# Substitutions in a nanobody designed against a protein-tyrosine-phosphatase

The target was a protein-tyrosine-phosphatase from Gammaproteobacteria.

Target sequence: MPSGRPSVLFVCLGNICRSPTAEAVFRQKAKDAGLSCKIDSAGTHGYHIGKAPDKRSQEVGKARGYNFKGIQCRRVAKEDFTTFDYILAMDASNLDNLKAKAEEKYPDKTFTNMHLFLDFAESETKEVPDPYYGGRKGFELVLDLIEQASDGLIAHIRQQAR

Starting nanobody, numbered sequentially along the chain: QVQLVESGGGLVQPGGSLRLSCAASGFTFITYRMNWVRQPPGKGLEWVSGIDHFGDKKTYADSVEGRFTIIRDNDKKMVYLQMTSLKTEDTAVYYCARYVRRFGGRRELHEGQGTQVTVSS

In silico complex, binder last:
Amino acid sequence: MPSGRPSVLFVCLGNICRSPTAEAVFRQKAKDAGLSCKIDSAGTHGYHIGKAPDKRSQEVGKARGYNFKGIQCRRVAKEDFTTFDYILAMDASNLDNLKAKAEEKYPDKTFTNMHLFLDFAESETKEVPDPYYGGRKGFELVLDLIEQASDGLIAHIRQQAR
Amino acid sequence: QVQLVESGGGLVQPGGSLRLSCAASGFTFITYRMNWVRQPPGKGLEWVSGIDHFGDKKTYADSVEGRFTIIRDNDKKMVYLQMTSLKTEDTAVYYCARYVRRFGGRRELHEGQGTQVTVSS
């Protein structure tokens, strides 16, 4: 049994659109499923440290009942690699950056906790798309994919925990 | 229940045209790329065409490119295949399909019951 309580970190580039949405969605779904998890999100870049999630992401998420309170942008830290059971990248570029940072900070360790988040989705879609240019429909698609992957992740965690 | 229901097949002469339709239900349609695949007589399944979530990116097998057009309507949850300049080699059962996978597993093709297209000289 890993650490007794699963821990999940969601990662995108800026930590203002995709990964905070994943944090908010997963937090609610885990709570509804009675699953106690340590849940956080972070960015591979530091442009937005301290800022709240993107207003458009919050709008579509809140319309479905998700809560974004207290989520603030932060950058991925060295300690994240050894703290979280699951480090879940929104896209391949995020995942590549994570792997590079892990190799740099821990050259003698092999980590198996880094995945694409949509690996847990039923759909074959591999990456959470950038909604910026797609308007509301783009933000809704992102949310639909995140919900599907969150359901899959919860199922996976439960299977591992008995 | 997940359903993919194809229609619009039939008998047509070489050079003719047909439009196939696929009605989707029971799953979140927008989260899937959609595909047409076909099974010619005595052969395995072959991929024909695919279309992404919003219809912005369409892909085609070499054998049909320039003759077939894939379309999706997300409001109606429909996929279409507009076929023109049909050849006898296009004779097959045509299936609307999506790929499904689970963590740690291979992706699997899930298709409907199919619609017969017969191109006879």
């Amino acid at each position: 049994m890993p650490s007794g309580r699963p821990s999940v970190l969601f990662v995108c580039l800026g930590n203002i659109c995709r990964s905070p949405t994943a944090e908010a969605v997963f937090r609610q779904k885990a709570k509804d499923a009675g699953l106690s998890c340590k849940i956080d999100s972070a960015g591979t870049h530091g442009y937005h440290i301290g800022k709240a999630p993107d207003k458009r992401s919050q709008e579509v998420g809140k319309a479905r009942g998700y809560n974004f309170k207290g989520i603030q942008c932060r950058r991925v830290a060295k300690e994240d690699f050894t703290t979280f059971d699951y480090i879940l990248a929104m896209d391949a570029s995020n995942l590549d950056n994570l792997k590079a940072k892990a190799e740099e900070k821990y050259p003698d360790k092999t980590f198996t906790n880094m995945h694409l988040f949509l690996d847990f989705a039923e759909s074959e879609t591999k990456e959470v798309p950038d909604p910026y240019y797609g308007g509301r429909k783009g933000f809704e698609l992102v949310l639909d994919l995140i919900e599907q992957a969150s359901d899959g992740l919860i199922a996976h965690i439960r299977q591992q925990a008995r | 229940q997940v359903q993919l229901v194809e229609s619009g097949g039939g008998l047509v002469q070489p050079g003719g045209s047909l439009r196939l339709s696929c009605a989707a239900s029971g799953f979140t349609f927008i989260t899937y790329r959609m595909n047409w695949v076909r099974q010619p007589p005595g052969k395995g399944l072959e991929w024909v065409s695919g279309i992404d979530h919003f219809g912005d990116k369409k892909t085609y097998a070499d054998s049909v490119e320039g003759r077939f057009t894939i379309i999706r309507d997300n409001d109606k949850k429909m996929v279409y295949l507009q076929m023109t300049s049909l050849k006898t080699e296009d004779t097959a059962v045509y299936y609307c399909a999506r790929y499904v996978r689970r963590f740690g597993g291979r992706r699997e093709l899930h298709e409907g019951q199919g619609t017969q297209v017969t191109v006879s000289s």

All structures and effects on binding described here were predicted by computation, and none was measured in a laboratory.

## 1. Tyr32Val

Tyr32Val was compared with the parent sequence, and the predicted advantage in binding lay with the parent. Tyr32 had hydrogen-bonded to target Glu122 and rested against Glu122 and Ser123, whereas the candidate could not be placed reliably on the target. Valine, short and without a hydroxyl, probably could not reproduce these contacts.

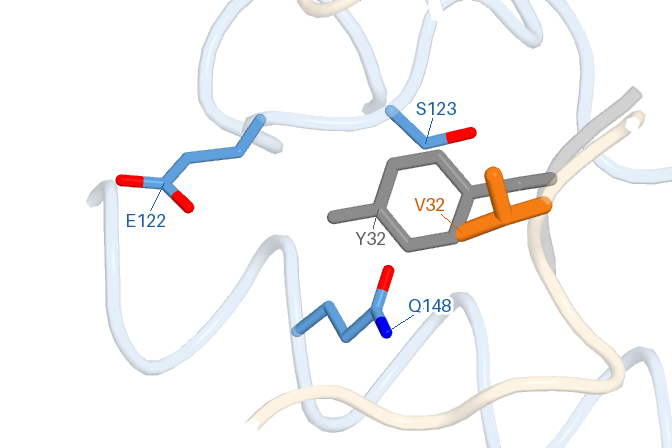
Tyr32Val near target Glu122, Ser123 and Gln148, with the old side chain gray, the new one orange and target residues blue. Each close-up shows one of several predicted models, with close polar atoms joined by dashes; the text goes by what most predictions agree on, which may be fewer bonds.

## 2. Arg33Tyr

With Arg33Tyr, the complex was predicted to form more readily. Arginine had only grazed target Glu124, but tyrosine packed against it, and binder Arg101 gained a hydrogen bond to the backbone of target Ser123. The ring may have offered this loop a broader, firmer surface than the flexible arginine. Tyr33 was carried forward.

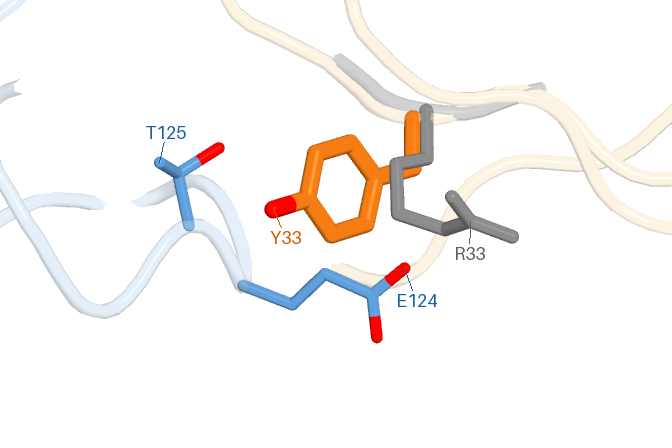
Arg33Tyr beside target Glu124 and Thr125.

## 3. Thr31Leu

Computed against the parent sequence, Thr31Leu was unfavorable for binding. Threonine had made backbone hydrogen bonds to target Ser123 and Thr125, a hydrogen bond to Gln148, and contacts with the helical residues Asp144 and Leu145. Leucine still touched the helix but lost the hydrogen bonds, perhaps because its extra length displaced the binder backbone. Binder Tyr32 gained a bond to target Gln148, while binder Thr28 lost contact with Asp144.

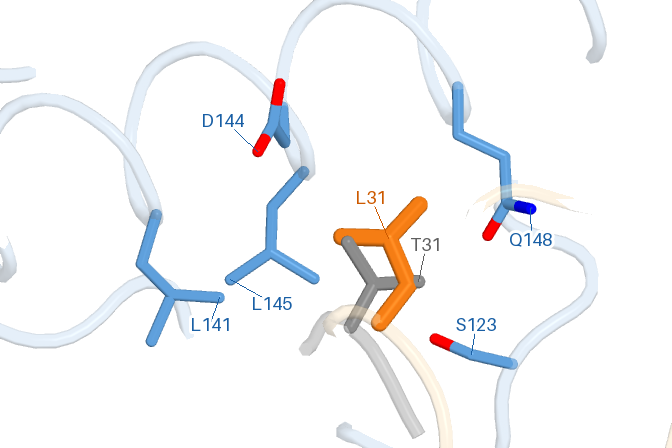
Thr31Leu among target Ser123, Asp144, Leu145 and Gln148.

## 4. Thr31Tyr

Between Thr31Tyr and the parent sequence, predicted binding strongly favored the parent. Threonine had linked the target's Ser123–Thr125 loop to the neighboring helix, but with tyrosine no dependable binding geometry emerged. An aromatic ring was probably too large for this junction.

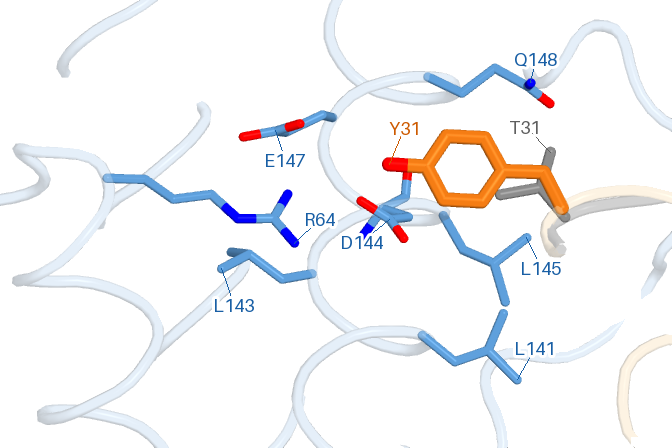
Thr31Tyr laid onto the parent's pose, near target Leu141, Asp144, Leu145 and Gln148.

## 5. Arg107Leu

When the binder carried Arg107Leu, its complex was expected to form more readily. A salt bridge to target Glu124 gave way to packing against the same residue. Binder Arg101 gained hydrogen bonds to the target backbone at Ala121 and Glu124, although binder Phe103 lost contact with target Asp119. Exposed salt bridges often contribute little because water competes for the charges, and leucine may have seated the loop better. Leu107 was retained.

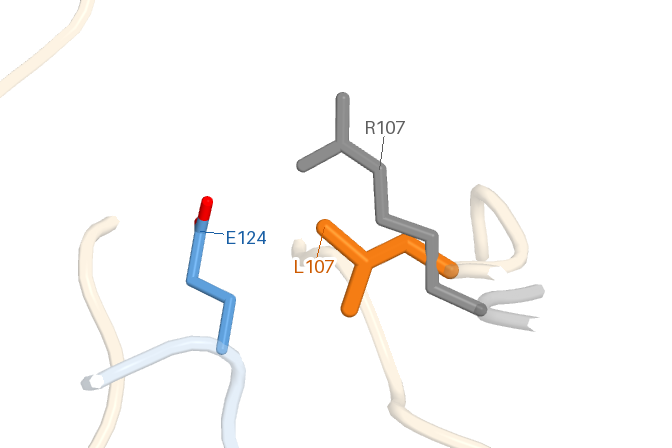
Arg107Leu beside target Glu124.

## 6. Arg101Met

The computed effect of Arg101Met on binding was strongly negative. Arginine had hydrogen-bonded to the target backbone at Leu118, Ala121, Ser123 and Glu124, while its own backbone paired with that of Glu122. The candidate had no well-defined position on the target. Methionine is also long, but its side chain donates no hydrogen bonds, suggesting that arginine's charged tip mattered.

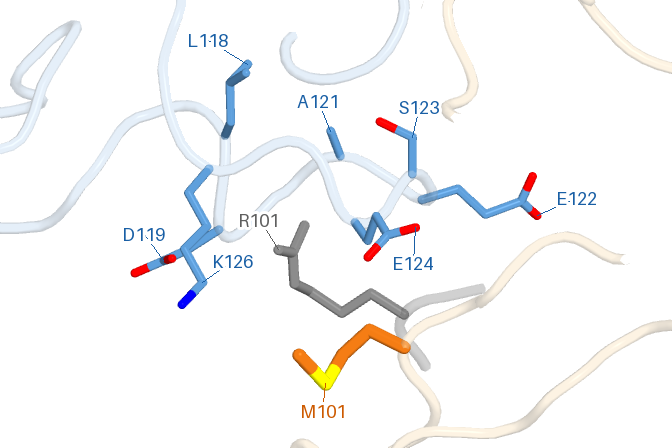
Arg101Met laid onto the parent's pose, near target Leu118, Asp119 and Ala121 to Glu124.

## 7. Thr31Val

Set against the parent sequence, Thr31Val held the advantage in predicted binding. Valine gave up the hydrogen bond to target Gln148 but preserved the backbone bonds to Ser123 and Thr125 and the packing against Asp144 and Leu145. Binder Arg101 also gained contact with target Asp119. Valine shares threonine's compact, branched shape, and a methyl in place of the hydroxyl plausibly suited the neighboring Leu145. Val31 entered the parent sequence.

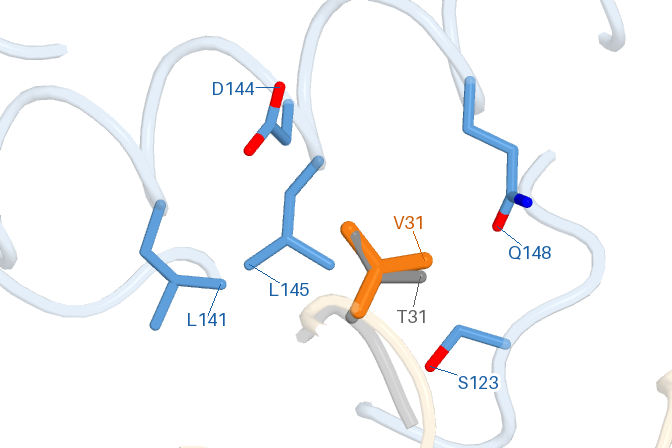
Thr31Val among target Ser123, Asp144, Leu145 and Gln148.

## 8. Ile30Trp and Arg101Thr

With Ile30Trp and Arg101Thr together, the complex was predicted to form much less readily. Ile30 had lain against target Leu141 and Asp144, and Arg101 had bonded along the target backbone from Ala121 to Thr125. No trustworthy arrangement was found for the candidate. Tryptophan may have crowded the helix, and threonine may have fallen short of the loop, but their effects could not be separated.

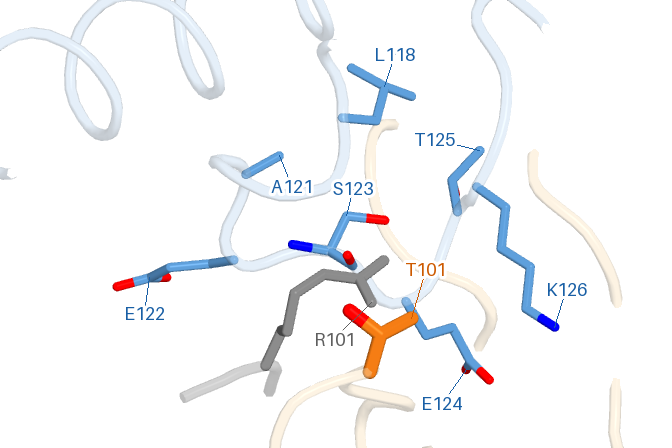
Arg101Thr laid onto the parent's pose, near target Leu118 and Ala121 to Lys126.

## 9. Tyr33Phe

Computed against the parent sequence, Tyr33Phe was highly detrimental to binding. Tyrosine had packed against target Glu124, and removing only its hydroxyl left the binder's placement uncertain. The contacts did not explain so large an effect, since that hydroxyl had shown no hydrogen bond to the target.

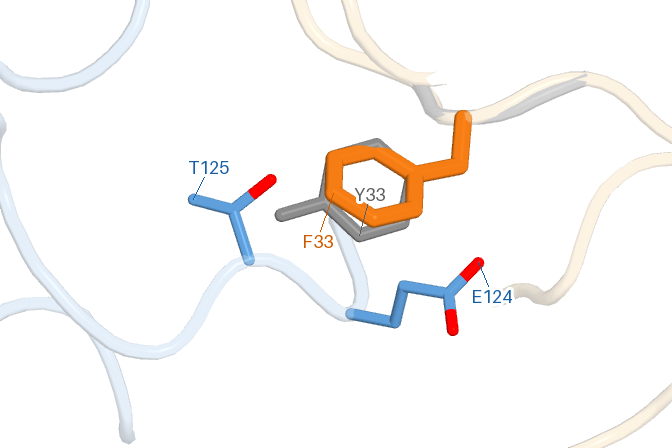
Tyr33Phe laid onto the parent's pose, beside target Glu124 and Thr125.

## 10. His53Tyr

In the comparison of His53Tyr with the parent sequence, the parent had a large predicted advantage. Like histidine, tyrosine hydrogen-bonded to target Thr125 and packed against Thr125 and Leu141. However, binder Ile30 lost contact with Leu141, and binder Val31 lost its backbone bond to Thr125. The larger ring may have kept its own contacts by pushing its neighbors away from theirs.

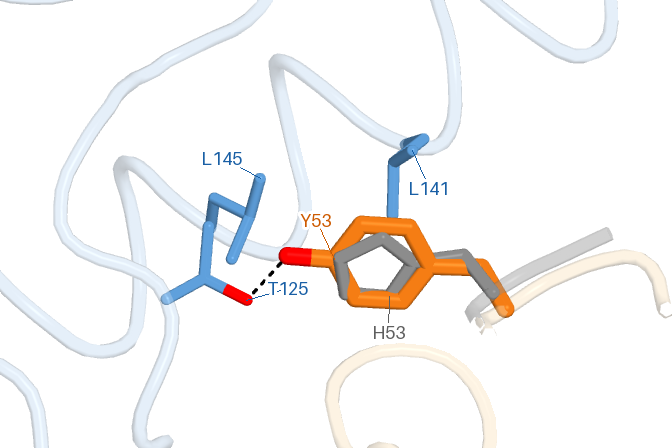
His53Tyr near target Thr125, Leu141 and Leu145.

## 11. Arg101Ser

A binder bearing Arg101Ser was expected to form its complex far less readily. In place of arginine's hydrogen bonds along target Ala121 to Thr125, the model offered no reliable interface. Serine can donate a hydrogen bond, so polarity alone seemed insufficient, and reach and positive charge were probably needed as well.

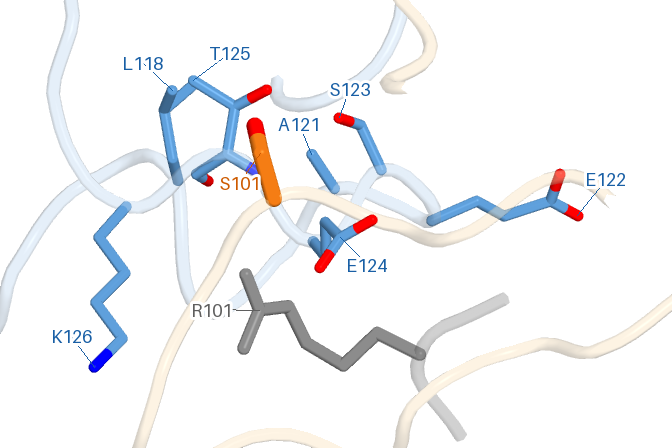
Arg101Ser laid onto the parent's pose, near target Leu118 and Ala121 to Lys126.

## 12. Tyr99Phe and Arg101Lys

The computed outcome of Tyr99Phe with Arg101Lys was positive for binding. Phenylalanine packed against target Glu124 as tyrosine had. Lysine kept the bonds to the target backbone at Ala121, Glu122 and Ser123 and the contact with Asp119, lost the bonds to Glu124 and Thr125, and gained one to Leu118. Binder Phe103 regained contact with target His115 and Asp119. Lysine's long, charged side chain apparently filled arginine's role, although neither substitution could be credited alone. Both were carried forward.

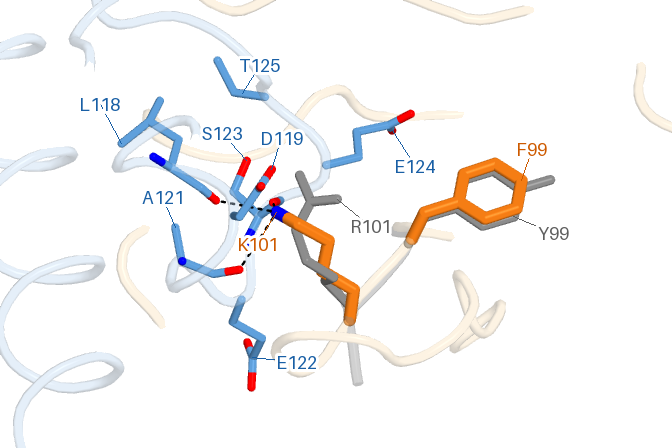
Tyr99Phe and Arg101Lys near target Leu118, Asp119 and Ala121 to Thr125.

## 13. Leu107Ile

Leu107Ile was weighed against the parent sequence, and modelled binding favored the parent. Leucine had rested on target Glu124, whereas isoleucine made no persistent contact, perhaps because it branches closer to the backbone. At target Glu122, packing by binder Tyr32 and a salt bridge from Arg98 gave way to packing by binder Lys101 and a salt bridge from Arg102. Lys101 also lost its bond to target Ala121.

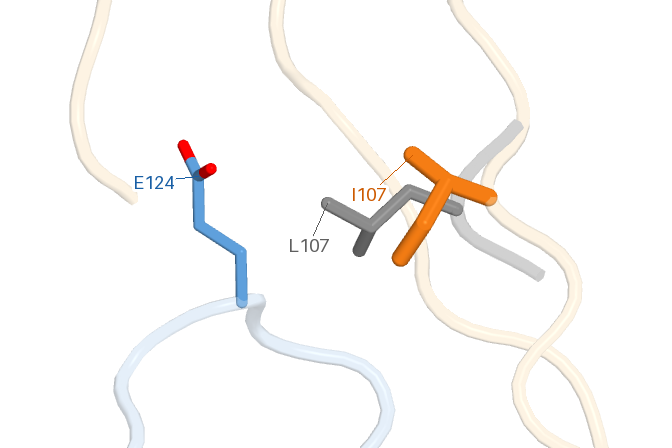
Leu107Ile beside target Glu124.

## 14. Phe103Tyr

After Phe103Tyr, the complex was predicted to form less readily. Phenylalanine had nestled among target His115, Asp119, Phe120 and His156, but tyrosine touched only His156. The contacts at target Ala121 and Glu122 shifted as in the preceding candidate, and binder Lys101 gained packing against target Ser123. The added hydroxyl may have been difficult to accommodate in this largely aromatic patch.

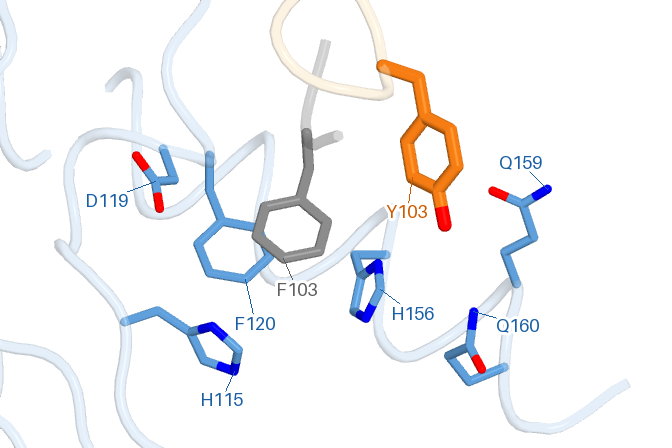
Phe103Tyr among target His115, Asp119, Phe120 and His156.

## 15. Tyr33Thr and Lys101Arg

Computed together, Tyr33Thr and Lys101Arg were strongly negative for binding. Threonine replaced ring packing against target Glu124 with a hydrogen bond, and arginine added bonds to the target backbone at Glu124 and Thr125. Binder Phe103 lost contact with target His115 and Asp119. Extra hydrogen bonds thus did not ensure a better prediction. Because arginine had been tolerated earlier, loss of the ring was a plausible cause, but it was not isolated.

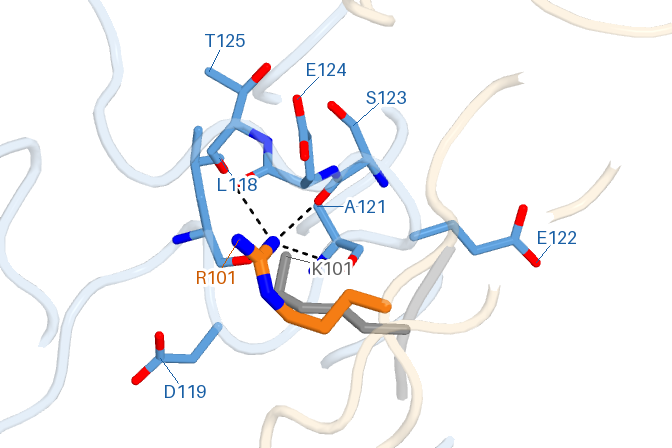
Lys101Arg near target Leu118, Asp119 and Ala121 to Thr125.

## 16. Val31Asn and Tyr33Arg

Against Val31Asn combined with Tyr33Arg, the parent sequence held a wide predicted advantage. Val31 had packed against target Asp144 and Leu145, and Tyr33 against target Glu124, but the candidate settled into no convincing pose. Asparagine introduced a polar amide where a compact, branched residue had been favored, and arginine reversed an earlier gain. Either or both could have been responsible.

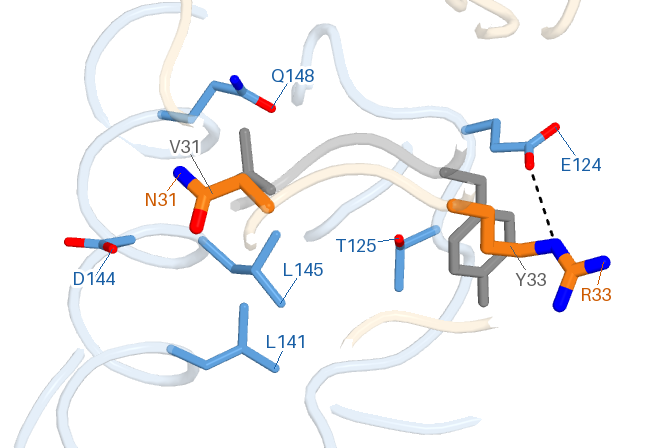
Val31Asn and Tyr33Arg near target Glu124, Thr125, Asp144 and Leu145.

## 17. Leu107Asn

With Leu107Asn, the binder was expected to associate less readily with the target. Asparagine did not sustain leucine's contact with target Glu124, and binder Phe103 lost contact with target His115. Since asparagine roughly resembles leucine in shape, and isoleucine had also fared worse, both shape and nonpolar character appeared to matter.

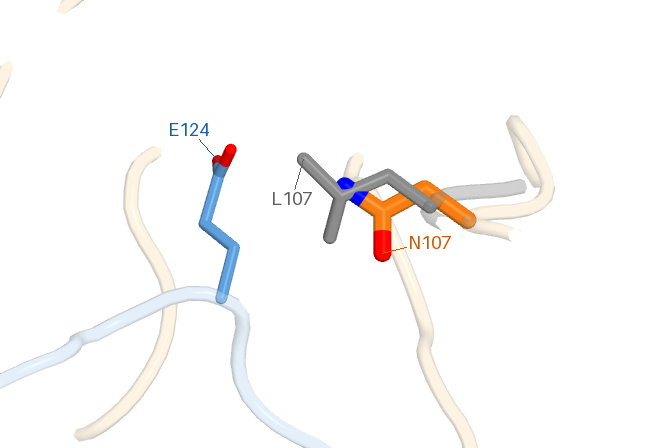
Leu107Asn beside target Glu124.

## The resulting design and the target's preferences

The best design combined Thr31Val, Arg33Tyr, Tyr99Phe, Arg101Lys and Arg107Leu. It was predicted to bind far better than the starting nanobody, through a confidently modelled interface.

Final sequence: QVQLVESGGGLVQPGGSLRLSCAASGFTFIVYYMNWVRQPPGKGLEWVSGIDHFGDKKTYADSVEGRFTIIRDNDKKMVYLQMTSLKTEDTAVYYCARFVKRFGGRLELHEGQGTQVTVSS

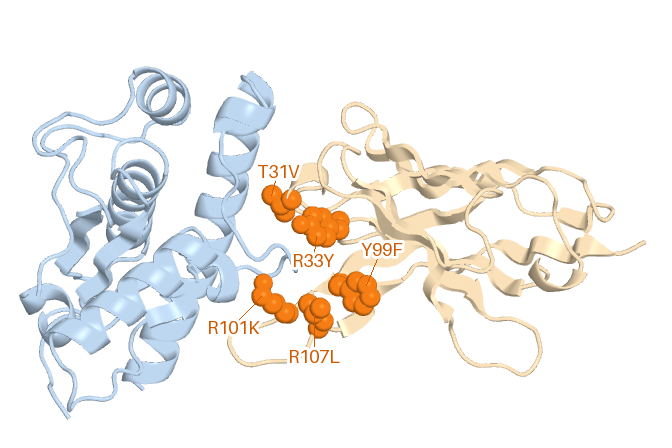
The whole final complex, with the target pale blue, the binder pale orange and side chains that differ from the start as orange spheres.

The predictions favored a binder that gripped the target loop from Ala121 to Thr125. Binder position 101 called for a long, positively charged hydrogen-bond donor, lysine or arginine, directed at the target backbone. Target Glu122 took a hydrogen bond from binder Tyr32 and a salt bridge from binder Arg98. Target Glu124, despite its charge, was better served by packing from binder Tyr33 and Leu107 than by arginine at either position, with an aromatic ring at position 99 alongside.

On the flanking helices, the predictions favored a close fit. Binder Ile30, His53 and Phe54 covered target Leu141, the compact Val31 joined the loop to target Asp144 and Leu145, and binder Phe103 occupied the patch around target Phe120 and His156. They disfavored larger side chains at binder positions 31 and 53, valine at 32, uncharged residues at 101, and isoleucine or asparagine at 107. Even removing the hydroxyl from Tyr33 or adding one to Phe103 was predicted to weaken binding.